Minibinder edits against a sigma-70 factor

The target is the DNA-directed RNA polymerase sigma-70 factor from Paenibacillaceae.

Target sequence: MRVQTDYELMELVMSKHRPALEELYDRHVKLVYSFAIKATRNEQLSREIVQLVFLRLWTTTKGYDPDKGLFVNWLLTITRNLTVDHLRKERRQRPAASLEWEQWELLTDAPEKGPEAQVTRKITREEIRKAYKFLSDSQIRLIEYVYWEGHTLSEVADLEQEPLGTIKSRLHQSLKLLRTNMQAHREG

Starting binder sequence: MSIEEKKKIAEKKLEEFEKKMEKLVKKLRENPGSSEADEIIDELIDVFLAMQQYKDIVSIMFS

Folding the sequences together gives this model.
Amino acid sequence: MRVQTDYELMELVMSKHRPALEELYDRHVKLVYSFAIKATRNEQLSREIVQLVFLRLWTTTKGYDPDKGLFVNWLLTITRNLTVDHLRKERRQRPAASLEWEQWELLTDAPEKGPEAQVTRKITREEIRKAYKFLSDSQIRLIEYVYWEGHTLSEVADLEQEPLGTIKSRLHQSLKLLRTNMQAHREG
Amino acid sequence: MSIEEKKKIAEKKLEEFEKKMEKLVKKLRENPGSSEADEIIDELIDVFLAMQQYKDIVSIMFS
């Protein structure tokens, strides 16, 4: 018997075929839970996030589009968004949020907006130069290492002889500066 | 490096992220109950997060 792909199972879920949802759950529950627990450090909250993820798969009207990427990427995007929503709720109730909360918040909704804007706009040398004006030399170096030269953050930590946490924080601050200053300068 | 060269690098890098995720998903599917599964899941999450951050910075730089 041929094993059904995630796409085929999700098409059956769109038709309200319950055994297909159960199969997707069995395949992916460990991944979804592991993502949630890494961010929340709370077993009960993570179990709630798992439930909400698979409920979202059951109730979605848009479904999964294989032309936009892997099913696992789509699934983890849903998981991330639900995790961030619950971390926001947890912050209001327990304000001792970890440094990781800020990192997770930066990732919300970014993937769906970026690729289409990039395809439709011609980027000028002046726009790149403007972006770098808001960054220190070490922040520029970090961006170039990670995004243009393909280094991992661990590799950058070794290259800069700094702790990995320091590099993560610098990246977070760099992205925050770029988001704030480039978006404020642009109406488009 | 030119904008067109950076755009090509970004497209290639995003493809590399997706290929790495696809390999990890395949490995996890082949070894779902193994002691290695936890390590594969951790790497898959790390690759996903790196790819999302990459998309975010590319969007900011090219918007």

All structures and binding outcomes here are computed predictions, not laboratory measurements.

Swap in Asp38Ala + Phe48Met + Gln52Asn and the binder is predicted to end up far weaker than the starting sequence, which remains the working design. Originally, binder Asp38 forms a salt bridge with target Lys30, Phe48 rests against target Phe35, Asn73, Leu76 and Thr77, and Gln52 hydrogen-bonds to target Arg80. The variant cannot be placed reliably on the target. Losing the charge, the aromatic ring or the longer amide's reach could each contribute.

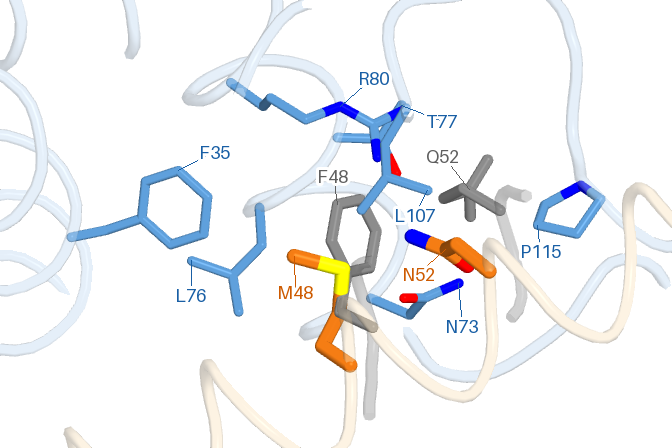
Phe48Met + Gln52Asn near target Phe35, Asn73 and Arg80, with old side chains gray, new ones orange and target residues blue. Dashes in these pictures mark polar contacts in a single prediction; a bond that most other predictions lack is treated as absent in the text.

The Tyr54Arg variant's predicted binding underperforms the working design, so the edit is dropped. Binder Tyr54 lies against target Tyr147 and hydrogen-bonds to its backbone. Arginine keeps both interactions and extends them to target Val146, but binder Ile9 loses target Trp148 and binder Ile57 loses target Leu175. These hydrophobic losses may outweigh what is gained here and elsewhere.

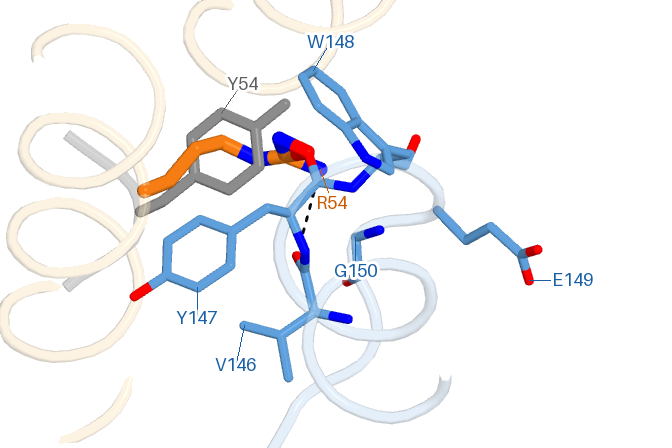
Tyr54Arg beside target Val146, Tyr147 and Trp148.

When Ile3Leu is applied, binding should stay about the same. Binder Ile3, in the first helix, sits against target Ile123, Thr124 and Ile128, whereas leucine only grazes Ile128. Close packing at this end of the binder appears to matter little, and the edit is not kept.

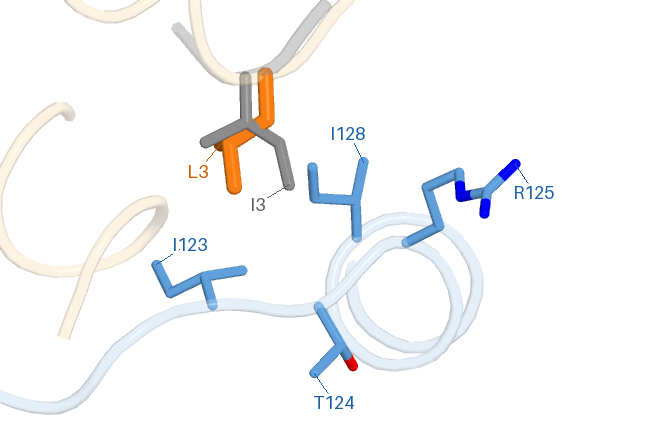
Ile3Leu with target Ile123, Thr124 and Ile128.

Introducing Ile45Gly leaves predicted affinity roughly unchanged. In the binder's second helix, Ile45 covers target Leu31, Ser34 and Phe35, while glycine merely brushes target Phe35 and Lys38. The binder shifts, gaining a backbone hydrogen bond between its Asp42 and target Lys38, which may partly offset the missing side chain. The working design keeps isoleucine.

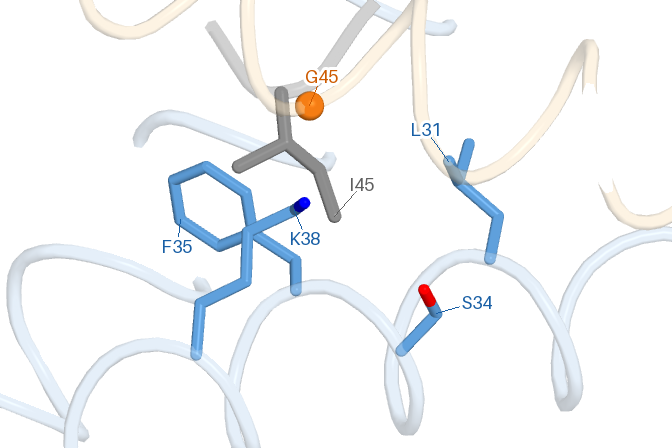
Ile45Gly opposite target Leu31, Ser34, Phe35 and Lys38.

Glu18Leu + Ile57Gly + Met61Tyr is worth a look, because it hardly moves predicted binding. Binder position 18 stays at the fringe, near target Leu70. Gly57 gives up isoleucine's packing against target Ile143, Tyr147, Leu175 and Leu178, and Tyr61 trades methionine's contacts around target Ile128 and Trp148 for a backbone hydrogen bond with target Arg125. The binder repositions, and new contacts, such as its Phe17 against target Gly150, may compensate. None of the edits is kept.

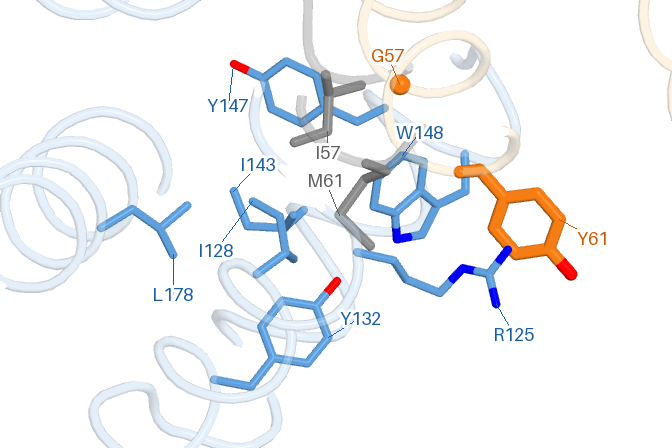
Ile57Gly + Met61Tyr among target Arg125, Ile128, Tyr147 and Trp148.

Swap in Asp56Phe and the result is a stronger predicted binder, which becomes the working design. Binder Asp56, late in the second helix, forms a salt bridge with target Arg179. Phenylalanine instead packs against that arginine and target Leu178, while binder Ile60 loses Arg179 and binder Ile9 loses target Trp148. This part of the target is rich in nonpolar side chains, so covering it with a ring plausibly pays more than an ion pair that competes with water.

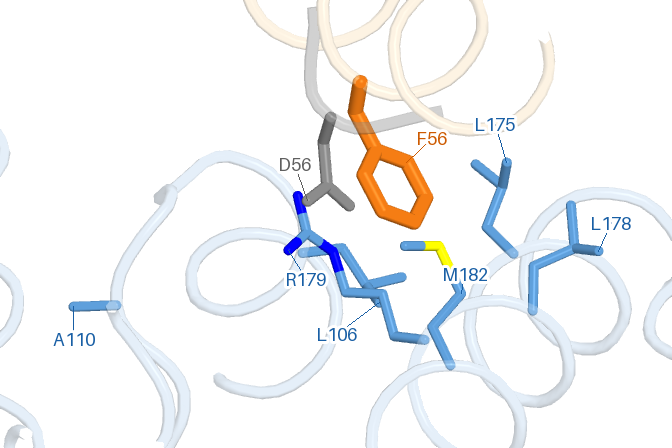
Asp56Phe beside target Leu175, Leu178, Arg179 and Met182.

The Pro32Lys variant's computed binding parallels the working design. Position 32 lies in the loop between the binder's helices, where neither residue makes lasting contact with the target. Binder Met61 loses target Ile128 at no evident cost, and proline stays.

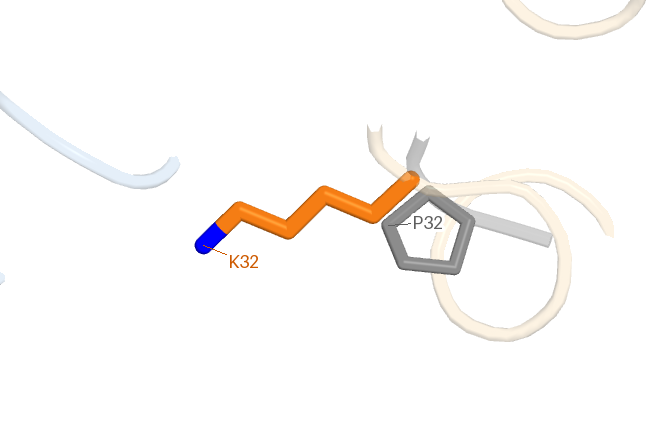
Pro32Lys, with no target residue close enough to be drawn.

When Gln52Asp + Ile57Trp + Ile60Tyr is applied, binding is expected to weaken, and the edits are discarded. Locally they look reasonable: binder Asp52 turns a hydrogen bond with target Arg80 into a salt bridge, Trp57 keeps target Tyr147 and Leu175 while exchanging Trp148 for Ile143 and Leu178, and Tyr60 leaves target Leu178 to hydrogen-bond with target Arg121. However, the binder shifts, separating its Phe48 from target Arg80 and its Phe56 from target Arg179. The larger rings may disturb the fit, though this trial isolates no edit.

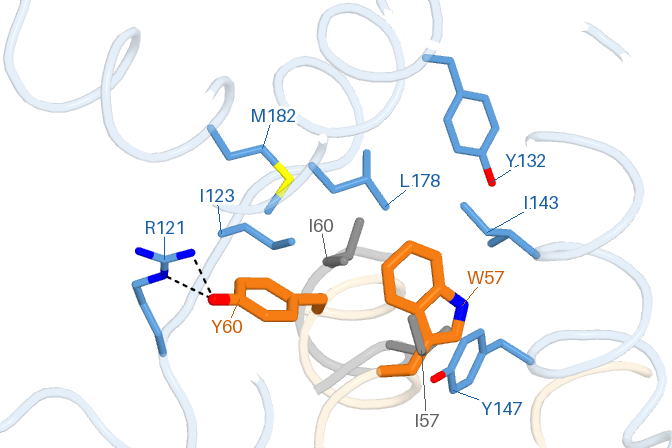
Ile57Trp + Ile60Tyr among target Arg121, Ile143, Tyr147 and Leu178.

Introducing Lys6Gln + Val47Thr + Ser59Ala leaves modelled affinity about where it was, so the working design stands. Binder position 6 exchanges a salt bridge with target Glu144 and contact with Trp148 for packing against target Val119. Position 47 has no steady partner either way, while Ala59 newly meets target Tyr147 and Leu175. As the binder moves, its Phe56 gains target Ile128 and Ile143, but its Met21 and Leu44 lose target Asn73 and Val72, respectively. The gains and losses may cancel.

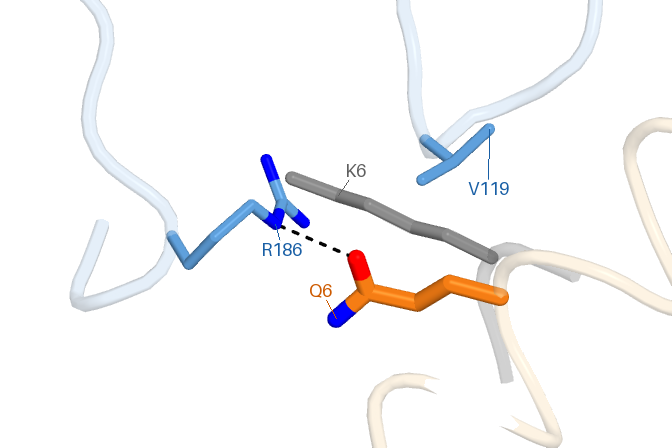
Lys6Gln near target Val119 and Arg186, with the old binder laid onto the new pose.

Arg29Gln merits a look, because it makes little difference to predicted binding. Binder Arg29, late in the first helix, has no consistent target partner in the working design at this stage, and glutamine only skims target Asp6. With little apparently lost or gained, arginine stays.

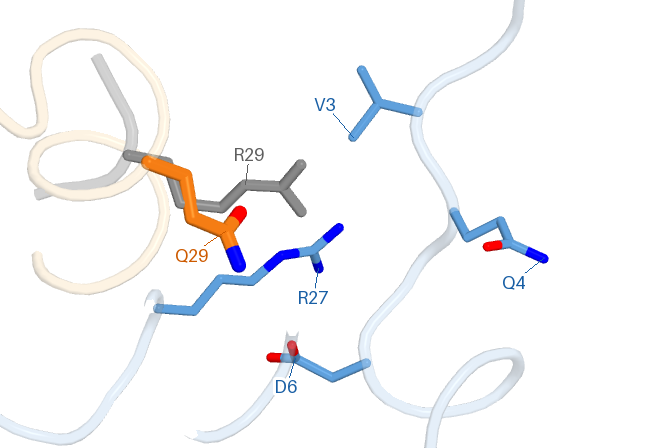
Arg29Gln near target Asp6 and Arg27.

Swap in Val25Asp + Ser59Ala + Ser63Ala and the binder ends up stronger in the prediction, making this the working design. Binder Ser59 has no steady contact, and the terminal Ser63 only brushes target Arg121 and Ile123. In a shifted pose, both alanines lie against target Leu175, and Ala59 also meets target Tyr147, a surface likely to suit methyl groups better than hydroxyls. Binder Asp25 retains valine's contact with target Val72 but sits near the like-charged target Asp6. No edit can take sole credit, and Ser59Ala made the same contacts in an earlier combination without a gain.

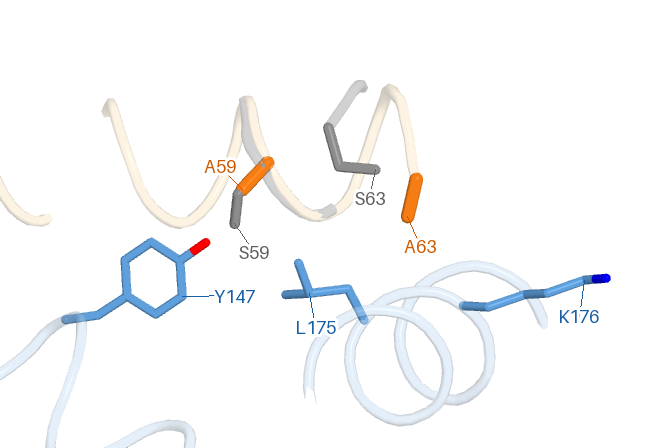
Ser59Ala + Ser63Ala beside target Tyr147, Leu175 and Lys176, with the old binder laid onto the new pose.

The Arg29Gln + Met51Phe + Gln53Glu variant's predicted binding is on a par with the working design, and it is not adopted. Binder Arg29 now forms a salt bridge with target Asp6 while lying near the positive target Arg27, and glutamine substitutes a hydrogen bond to Asp6. Position 51 hardly reaches target Asn73 with either side chain. Position 53 leaves target Thr108 for a salt bridge with target Arg125, so one ion pair may simply replace another.

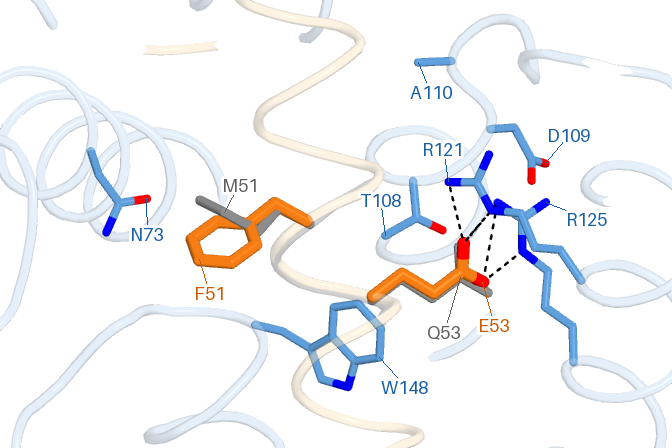
Met51Phe + Gln53Glu with target Asn73, Thr108 and Arg125.

When Met21Glu + Asp38Asn + Lys55Asn is applied, the hold on the target is predicted to weaken, so the edits are dropped. Binder Glu21 keeps methionine's contact with target Asn73, adds a hydrogen bond to it and reaches target Leu70. Asn38 reduces the salt bridge with target Lys30 to a hydrogen bond, and position 55 remains marginal. Despite added contacts elsewhere, placing a charge against leucine or giving up the ion pair could explain the decline.

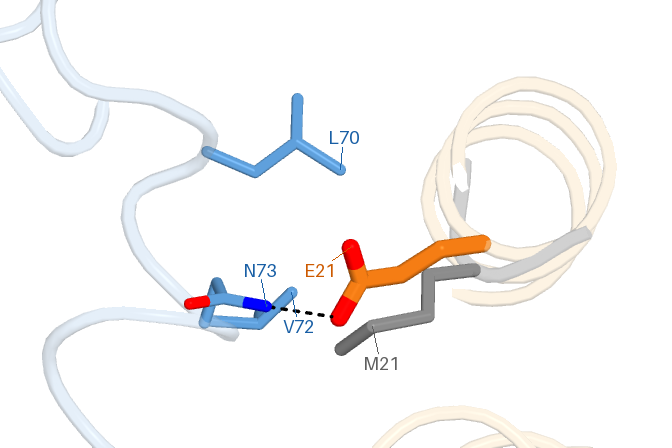
Met21Glu beside target Leu70, Val72 and Asn73.

Introducing Lys13Arg leaves computed affinity essentially unchanged. Binder Lys13, in the first helix, has no lasting target contact, and arginine only just reaches target Gly150. The pose shifts, but keeping the same charge at a peripheral site seems to matter little, and lysine is retained.

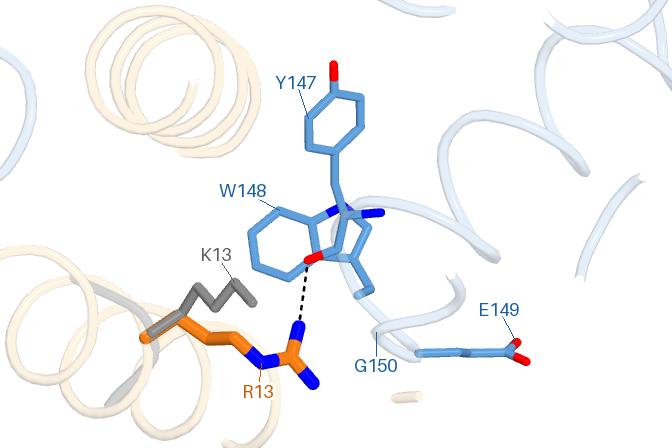
Lys13Arg near target Glu149 and Gly150, with the old binder laid onto the new pose.

Leu49Phe is worth a look, because predicted binding stays about level. Binder Leu49 lies against target Phe35 and Trp104. Phenylalanine keeps Phe35 and meets target Gln103, while binder Gln53 takes over contact with Trp104. The larger ring seems to redistribute the packing without improving it, and it is not carried forward.

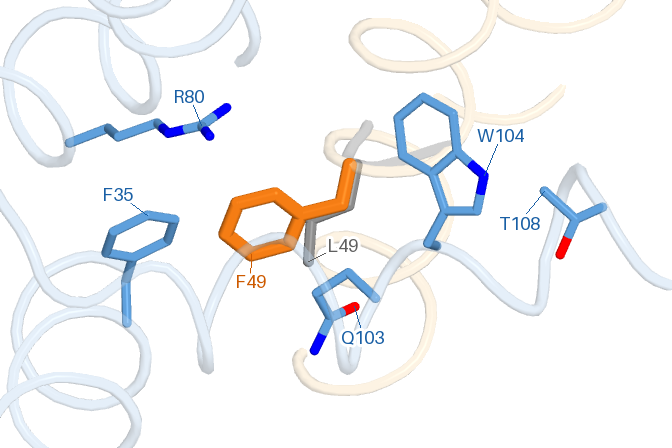
Leu49Phe with target Phe35, Gln103 and Trp104.

Swap in Pro32Lys + Leu49Asp + Gln53Glu and the variant is expected to bind much like the working design, which stays as it is. Binder Asp49 loses target Trp104 and scarcely touches Phe35. The binder resettles, its previously free position 32 hydrogen-bonding to the backbone of target Asp26. Binder Glu53 leaves target Thr108 for Tyr147 and Leu175, hydrogen-bonding to the tyrosine. These additions may make up for the lost hydrophobic packing.

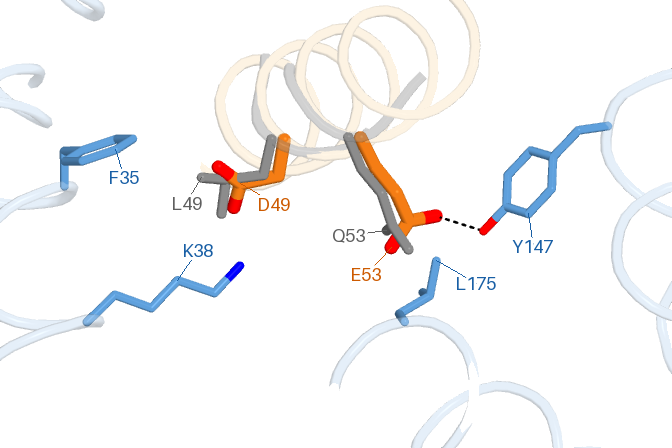
Leu49Asp + Gln53Glu with target Phe35, Tyr147 and Leu175, with the old binder laid onto the new pose.

The Ser34Glu variant's modelled binding parallels the working design. Binder Ser34, in the connecting loop, has no steady partner, and glutamate only brushes target Lys30 without forming a salt bridge. A shift in pose adds contacts elsewhere, including binder Ile9 against target Val119, but they bring no evident benefit and the edit is not kept.

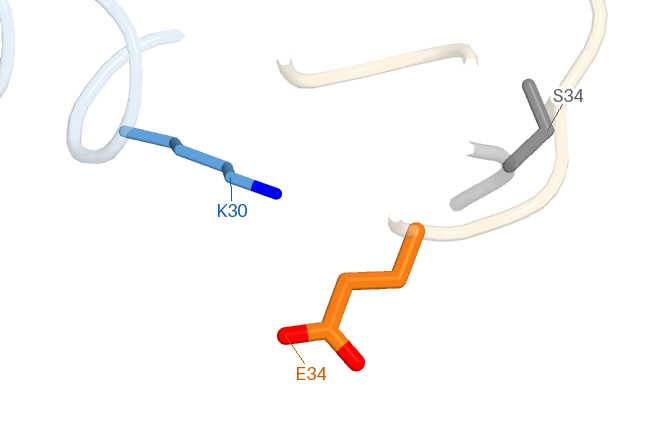
Ser34Glu near target Lys30.

The best design overall carries Val25Asp + Asp56Phe + Ser59Ala + Ser63Ala. It is predicted to bind better than the starting sequence, and its interface is modelled with confidence.

Final binder sequence: MSIEEKKKIAEKKLEEFEKKMEKLDKKLRENPGSSEADEIIDELIDVFLAMQQYKFIVAIMFA

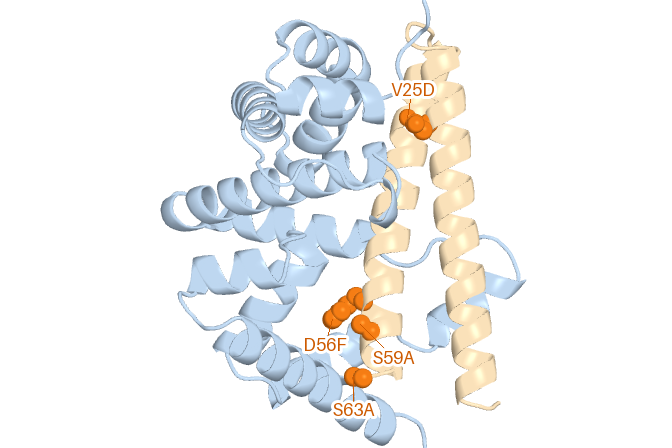
The whole final complex, with the target pale blue, the binder pale orange and side chains that differ from the start as orange spheres.

The predictions favor a binder whose second helix ends in a nonpolar face. The clearest evidence is phenylalanine in place of aspartate at binder position 56, which in the final complex lies among target Ile128, Ile143, Tyr147, Trp148 and Leu178. Nearby, binder Ile57 meets target Ile123, and binder Ile60 meets target Leu178, Arg179 and Met182. Alanines at binder positions 59 and 63 cover target Leu175, although their benefit appears only together with Val25Asp.

Across the rest of the interface, the predictions favor keeping binder Phe48 against target Phe35 and Leu76, nonpolar binder Ile41 and Leu44 against target Leu31, and binder Met21 beside target Asn73. Acidic binder residues at 38 and 46 pair with target Lys30 and Lys38. Both trials that remove Asp38 weaken predicted binding, though each includes other edits.

The predictions argue against arginine at binder position 54 and against the combinations that put bulky aromatics at 57 and 60, methionine at 48 or glutamate at 21. Binder positions 3, 13, 29, 32, 34, 45 and 49 tolerate the replacements tried but gain nothing from them. Extra hydrogen bonds and salt bridges do not reliably raise predicted affinity for this target, whereas the gains come with nonpolar packing around its Leu175 and Leu178.